Sequence variants of a minibinder against arsenate reductase

The target was arsenate reductase, with the sequence: MRKFYYLSSCDTCQKIMKTLDLPKDVELIDIKQTNIDAKTLDWLKEKVGSYEGMFSKRAMKFRSQGLHEMNLTEADYRKYMLEEYTFLKRPFVIYDEHVWIGNAKKEVESAREFFAKNK

The starting minibinder had the sequence: DPELQREADRLYKAVLKLIAKYASKEEIDEFYDKADQDEDETEDEHMRAEMALMRRVMSYIENGIPLEDFFNQ

In silico complex, binder last:
Amino acid sequence: MRKFYYLSSCDTCQKIMKTLDLPKDVELIDIKQTNIDAKTLDWLKEKVGSYEGMFSKRAMKFRSQGLHEMNLTEADYRKYMLEEYTFLKRPFVIYDEHVWIGNAKKEVESAREFFAKNK
Amino acid sequence: DPELQREADRLYKAVLKLIAKYASKEEIDEFYDKADQDEDETEDEHMRAEMALMRRVMSYIENGIPLEDFFNQ
Repeated sequence: MRKFYYLSSCDTCQKIMKTLDLPKDVELIDIKQTNIDAKTLDWLKEKVGSYEGMFSKRAMKFRSQGLHEMNLTEADYRKYMLEEYTFLKRPFVIYDEHVWIGNAKKEVESAREFFAKNK
Repeated sequence: DPELQREADRLYKAVLKLIAKYASKEEIDEFYDKADQDEDETEDEHMRAEMALMRRVMSYIENGIPLEDFFNQ
């Protein structure tokens, strides 16, 4: 599985896409057009260790829907991410067994180093 | 910071009421897409940036400026 989940209107996602210089066999998926499916999200959870780790608590809907005041379970995080693309951390980078989640500088640099070595 | 969180909650509620009354579906979607998710920011830094954005939206509405003008910047 070789996929890049991003939001096309997000400047940070666009900058990361350029930084990583992804191989041509990586499928680019705009989450506003096609949200992540349950099969892929569940596979990622096994790699990452939790649904919460892939969930953006910085999405405006997290506060506007009152979720920030709730004790959410793993099942809740999964449900909300499948219903609303803004709850996904972005981007998701999948290259075979390798997964990078989000836009933290250390995560992005780890992905960049990987793709630079495997050119 | 509990005080910052209470201020943010109050501001969110006010902004959501105004957007629900005055914004188109496209403007509502754009509002929710605008949040930058810089994970290297602290929680307080992020919350302050969002509050600043929300205050600007409120100011446009209170001064009778179309939200269309705000979201097309």

All structures and outcomes described here came from computational predictions rather than from measurements of binding.

In the first step, the E39N variant, the predicted interaction with the target was greatly weakened. In the starting design, the binder's loop residue Glu39 lay against target Lys89, Gly102, Asn103 and Ala104 and hydrogen-bonded with Asn103. Asparagine is shorter and uncharged, which may have loosened this attachment, but the variant could not be placed reliably on the target.

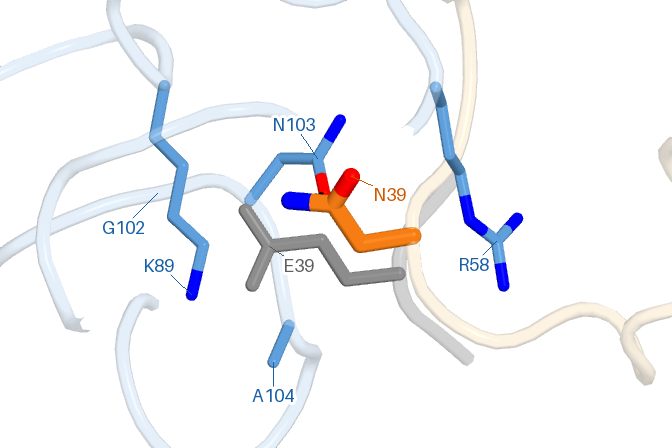
E39N is shown with the old side chain in gray, the new one in orange, and target residues, including Lys89, Asn103 and Ala104, in blue. Each close-up shows one of several predicted models, with close polar atoms joined by dashes; a bond that most other predictions lack is treated as absent in the text.

The D9N/E39R variant looked, in the prediction, like a far worse binder than the starting design. Binder Asp9, in helix 1, had formed a salt bridge with target Arg63 and a hydrogen bond with target His68. Neutralizing it while bringing a positive charge near target Lys89 plausibly spoiled the charge complementarity, although no dependable binding geometry emerged to confirm this.

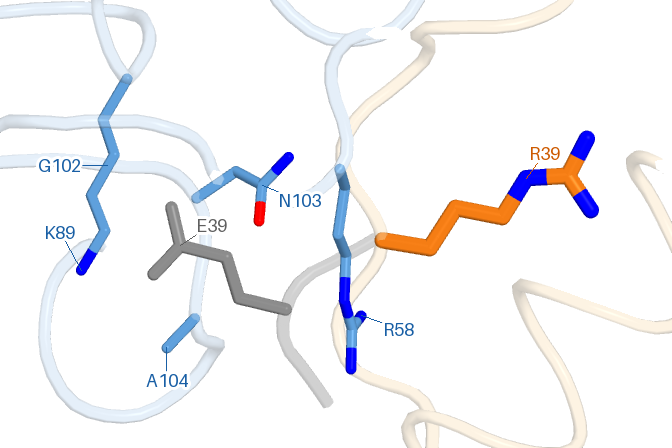
E39R is overlaid on the earlier design's pose, near target Lys89, Asn103 and Ala104.

With F31I and Y32R, the binder was predicted to hold the target less tightly. Both original aromatic residues, in helix 2, had rested on target Met60, and binder Tyr32 also met target Lys61. The variant's placement was uncertain, so poorer coverage of the methionine and repulsion between arginine and lysine remained only possible causes.

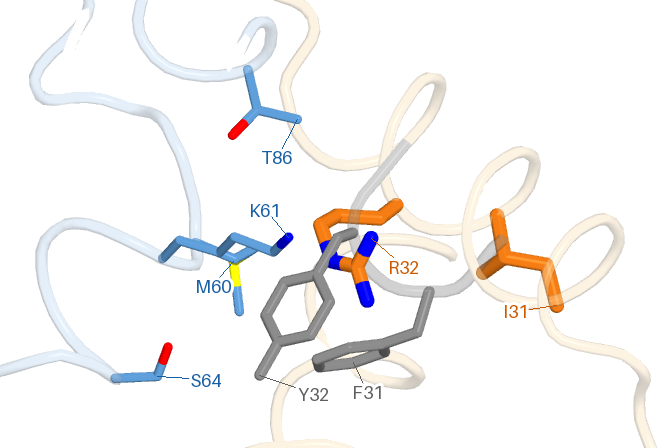
F31I and Y32R are shown with target Met60, Lys61, Ser64 and Thr86.

The Y12M/M47I variant, modelled in complex with the target, was seemingly a much stronger binder and became the current lead. In helix 1, binder Tyr12 had contacted target Met60 and Arg63, whereas the flexible Met12 also reached target Ser64. Position 47, in helix 3, only grazed target Arg63 before and after, but binder Glu50 gained a salt bridge to that arginine. The helices may have settled more closely around it, though neither mutation could be credited alone.

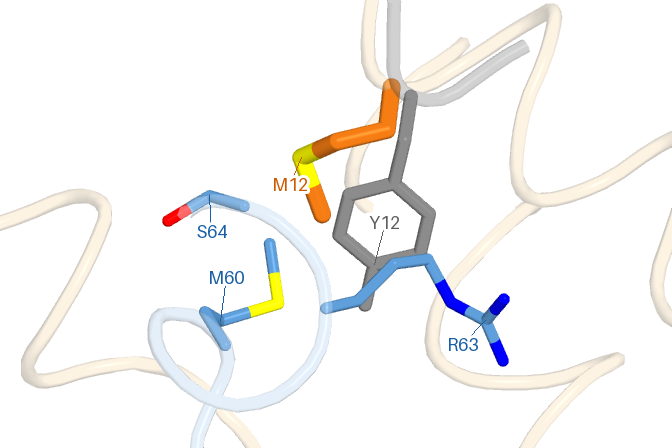
Y12M is shown with target Met60, Arg63 and Ser64.

When I47W was put into the current lead, predicted affinity fell sharply. Binder Ile47 had made only marginal contact with target Arg63, and the variant had no reliable bound arrangement. The contacts did not explain so large a loss, although tryptophan may have been too bulky for this part of helix 3.

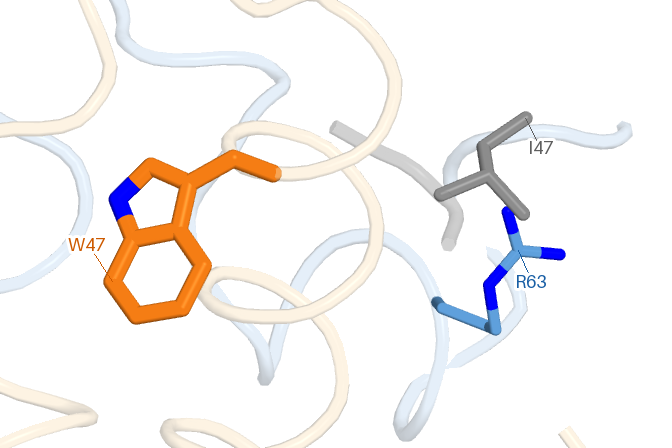
I47W is overlaid on the earlier design's pose, beside target Arg63.

In the E43S variant, the computed interaction was greatly weakened. Binder Glu43, in helix 3, had merely brushed target Arg58, and the serine variant could not be positioned with confidence. Direct contact offered little explanation, but the glutamate may have supplied longer-range attraction or helped to stabilize its helix.

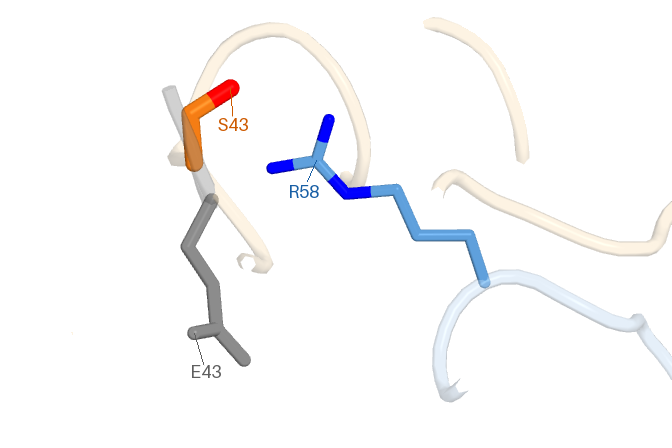
E43S is overlaid on the earlier design's pose, beside target Arg58.

The E41L variant looked like a far better binder in the model and replaced the current lead. This loop position hydrogen-bonded to target Arg58 through its backbone with either side chain. Elsewhere, binder Glu50 and Met54 gained packing against target Arg63 and Met60, respectively, while binder Leu16 lost contact with target Ser64. Because the local contact was unchanged, leucine may have acted indirectly, perhaps by easing repulsion within the very acidic loop and letting helix 3 sit closer.

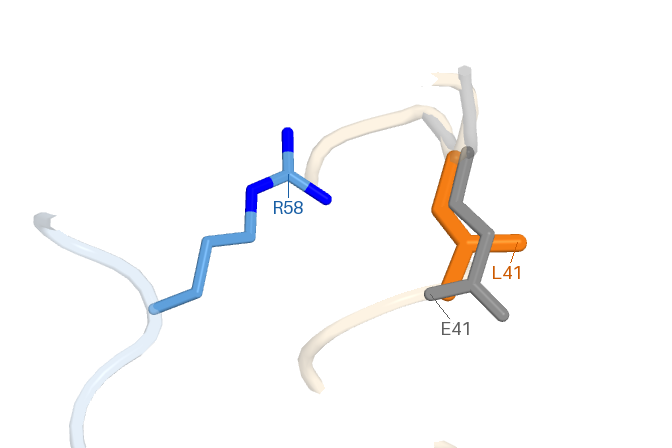
E41L is shown with target Arg58.

With Q5F, the binder was expected to bind less tightly than the current lead. Binder Gln5, in helix 1, had hydrogen-bonded to target Arg63, whereas phenylalanine, which lacks a polar group, scarcely reached it. The helix 3 packing gained in the previous step also disappeared. These losses apparently outweighed the return of the binder's Leu16 contact and a new hydrogen bond from binder Asp33 to target Ser9.

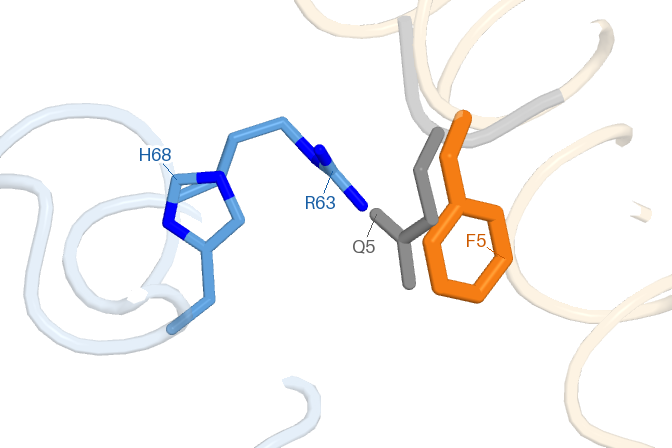
Q5F is shown with target Arg63 and His68.

Modelled with the target, the A8F/F31Y variant was seemingly a much weaker binder. Binder position 8, in helix 1, still lay against target Arg63, and position 31 against target Met60. However, binder Gln5 and Asp9 lost their hydrogen bonds to target Arg63 and His68, and gains such as a salt bridge from binder Glu43 to target Arg58 did not compensate. A ring in place of the small alanine may have displaced helix 1, but a contribution from F31Y could not be excluded.

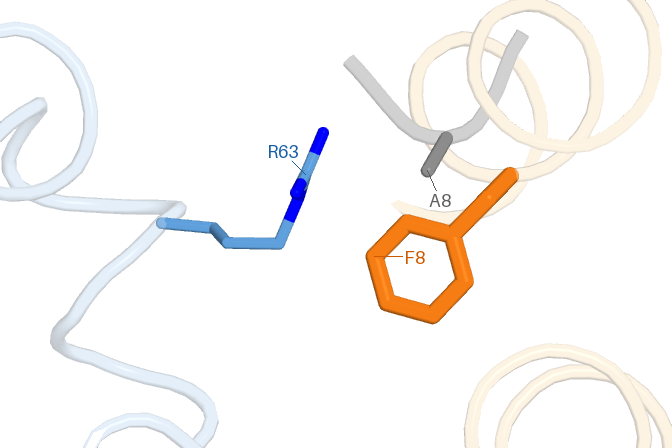
A8F is shown with target Arg63.

When D9A and E50D were introduced together, computed affinity fell. Binder Ala9 made no persistent target contact, and the shorter Asp50 still touched target Met60 but no longer reached target Arg63. That arginine thus lost its salt bridges to both positions, along with its contacts to binder Gln5, Ala8 and Met12. Its release was the likely cause, although the step did not separate the two mutations.

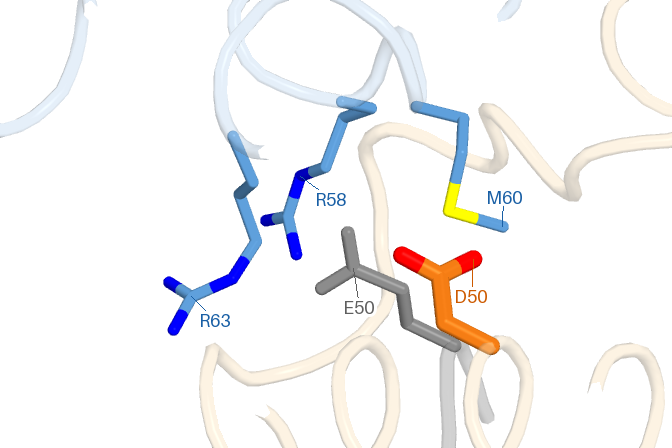
E50D is shown with target Arg58, Met60 and Arg63.

In the L41E/M54F variant, the modelled interaction was greatly weakened. Binder position 41 kept its backbone hydrogen bond to target Arg58, and position 54, in helix 3, stayed against target Met60. In helix 1, however, binder Ala8 and Asp9 lost contact with target Arg63 and His68, respectively. Reversing the favorable E41L mutation could have accounted for much of the decline, leaving the effect of phenylalanine unresolved.

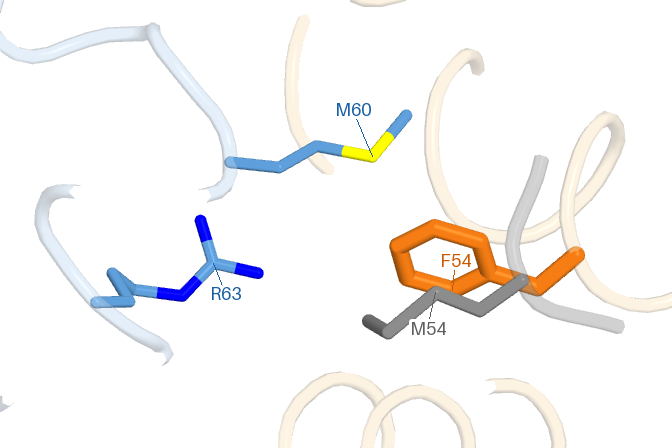
M54F is shown with target Met60 and Arg63.

The M12E/D33A variant looked, by prediction, like a far worse binder than the current lead. Binder Glu12 placed a charge beside the nonpolar target Met60 and gave up most of the packing that methionine had provided. In helix 2, binder Ala33 kept a backbone hydrogen bond to target Arg90 but lost the aspartate's salt bridge to target Lys32, hydrogen bond to target Tyr85 and contact with target Leu7. Either mutation could have been costly.

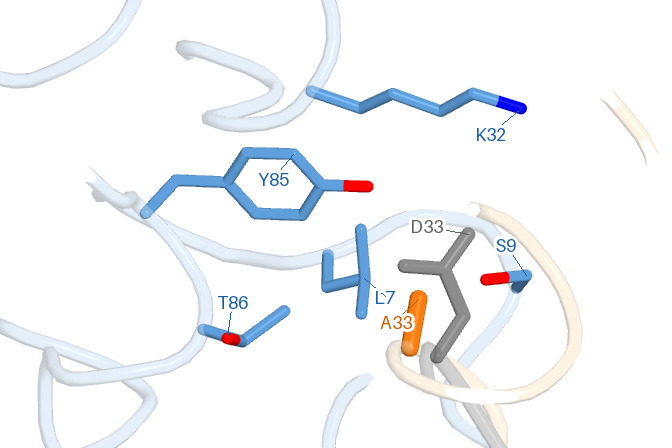
D33A is shown with target Leu7, Lys32 and Tyr85.

With D9V, the modelled binder appeared to bind much less tightly. Valine still lay against target Arg63 but could form neither the salt bridge to it nor the hydrogen bond to target His68. No other contacts changed, suggesting that these polar interactions were worth more than relief from the like charge of nearby target Glu69.

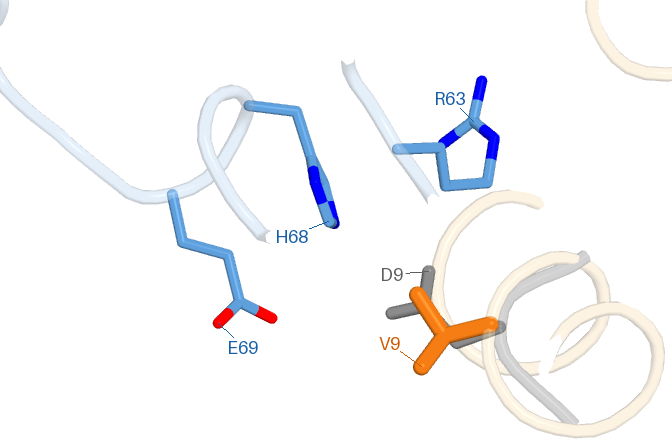
D9V is shown with target Arg63, His68 and Glu69.

The E39N/L53Y variant, modelled in the complex, was seemingly a stronger binder and was carried forward as the current lead. Binder Tyr53, in helix 3, rested on target Met60 as leucine had. Binder Asn39 preserved the hydrogen bonding with target Asn103 but lost a salt bridge to target Lys89 and contact with target Gly102. Neighboring loop residues shed some packing, while binder Asp29 gained a salt bridge to target Lys32. Since E39N alone had been very unfavorable in the first step, a better fit of the aromatic ring against methionine was a plausible source of the gain. The surrounding sequence had changed since then, however, so neither mutation's effect was isolated.

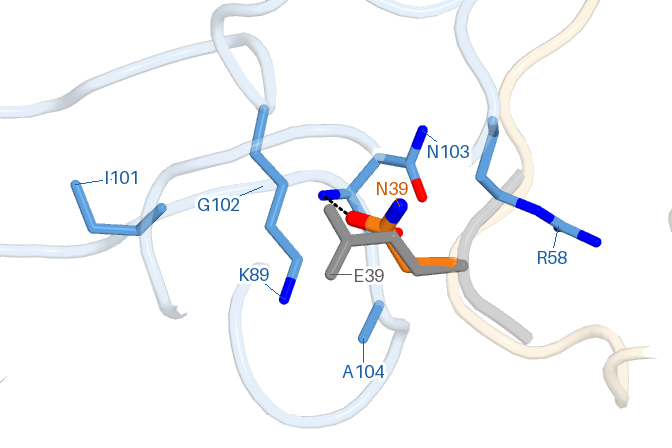
E39N is shown with target Lys89, Gly102, Asn103 and Ala104.

When A8D and D33V were put into this lead, predicted affinity dropped steeply. Binder Asp8 formed a salt bridge with target Arg63, but binder Gln5 and Asp9 lost their hydrogen bonds, as in the variant with phenylalanine at position 8. Binder Val33 retained packing against target Leu7 and Tyr85 but lacked the polar links to target Lys32 and Tyr85. The results suggested a preference for a small residue at position 8 and a carboxylate at 33, although neither position was mutated alone.

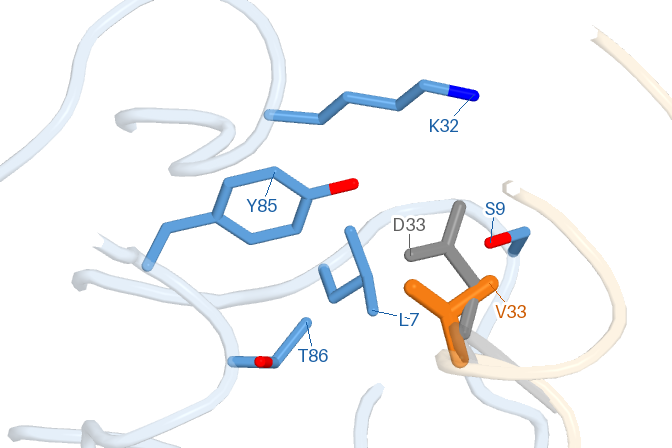
D33V is shown with target Leu7, Lys32 and Tyr85.

In the H46F variant, the predicted interaction was essentially preserved, and the current lead was retained. Histidine and phenylalanine both lay against target Arg58 from helix 3, suggesting that either flat ring could serve. The salt bridge from binder Asp29 to target Lys32 and the contact of binder Asn39 with target Lys89 were lost without evident cost.

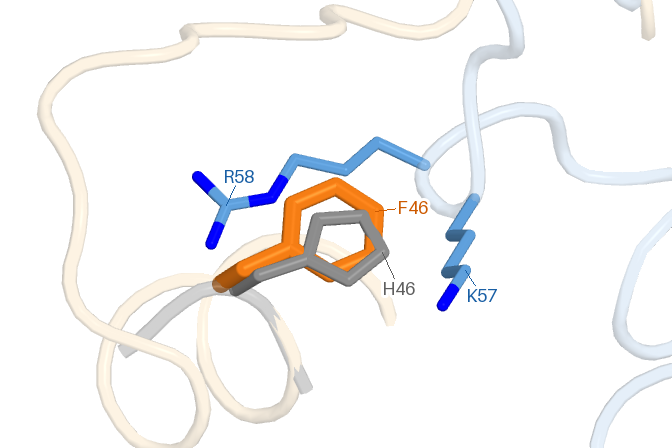
H46F is shown with target Lys57 and Arg58.

The best design overall carried Y12M, E39N, E41L, M47I and L53Y. It was predicted to bind far better than the starting design, and its interface was modelled with confidence.

Its sequence was: DPELQREADRLMKAVLKLIAKYASKEEIDEFYDKADQDNDLTEDEHIRAEMAYMRRVMSYIENGIPLEDFFNQ

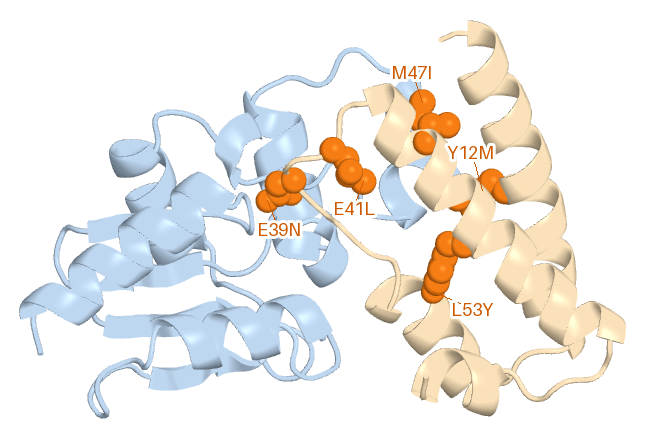
The final complex is shown with the target in pale blue, the binder in pale orange, and side chains that differ from the start as orange spheres.

Taken together, the predictions favored a binder that enclosed target Met60 with nonpolar and aromatic side chains and held target Arg63 with acidic and polar ones. Binder Met12, Phe31, Tyr32, Ala35, Tyr53 and Met54 surrounded the methionine. Binder Asp9 and Glu50 paired with the arginine, supported by a hydrogen bond from Gln5 and the close fit of the small Ala8. Single mutations supported the roles of Gln5 and Asp9, whereas the others were inferred from paired mutations or contacts alone.

Around this center, the models favored binder Asp33 facing target Lys32 and Tyr85, and accepted either ring tested at position 46 against target Arg58. They also favored a binder loop hydrogen-bonded to target Arg58 and Asn103, with leucine rather than glutamate at position 41. The binder changes to avoid, as far as these predictions showed, were bulky rings at positions 5, 8 and 47, charges at 8, 12 and 32, removal of the acids at 9, 33 and 43, and shortening of Glu50. Position 39 was best judged in context, since asparagine was strongly disfavored in the starting sequence yet present in the best predicted design.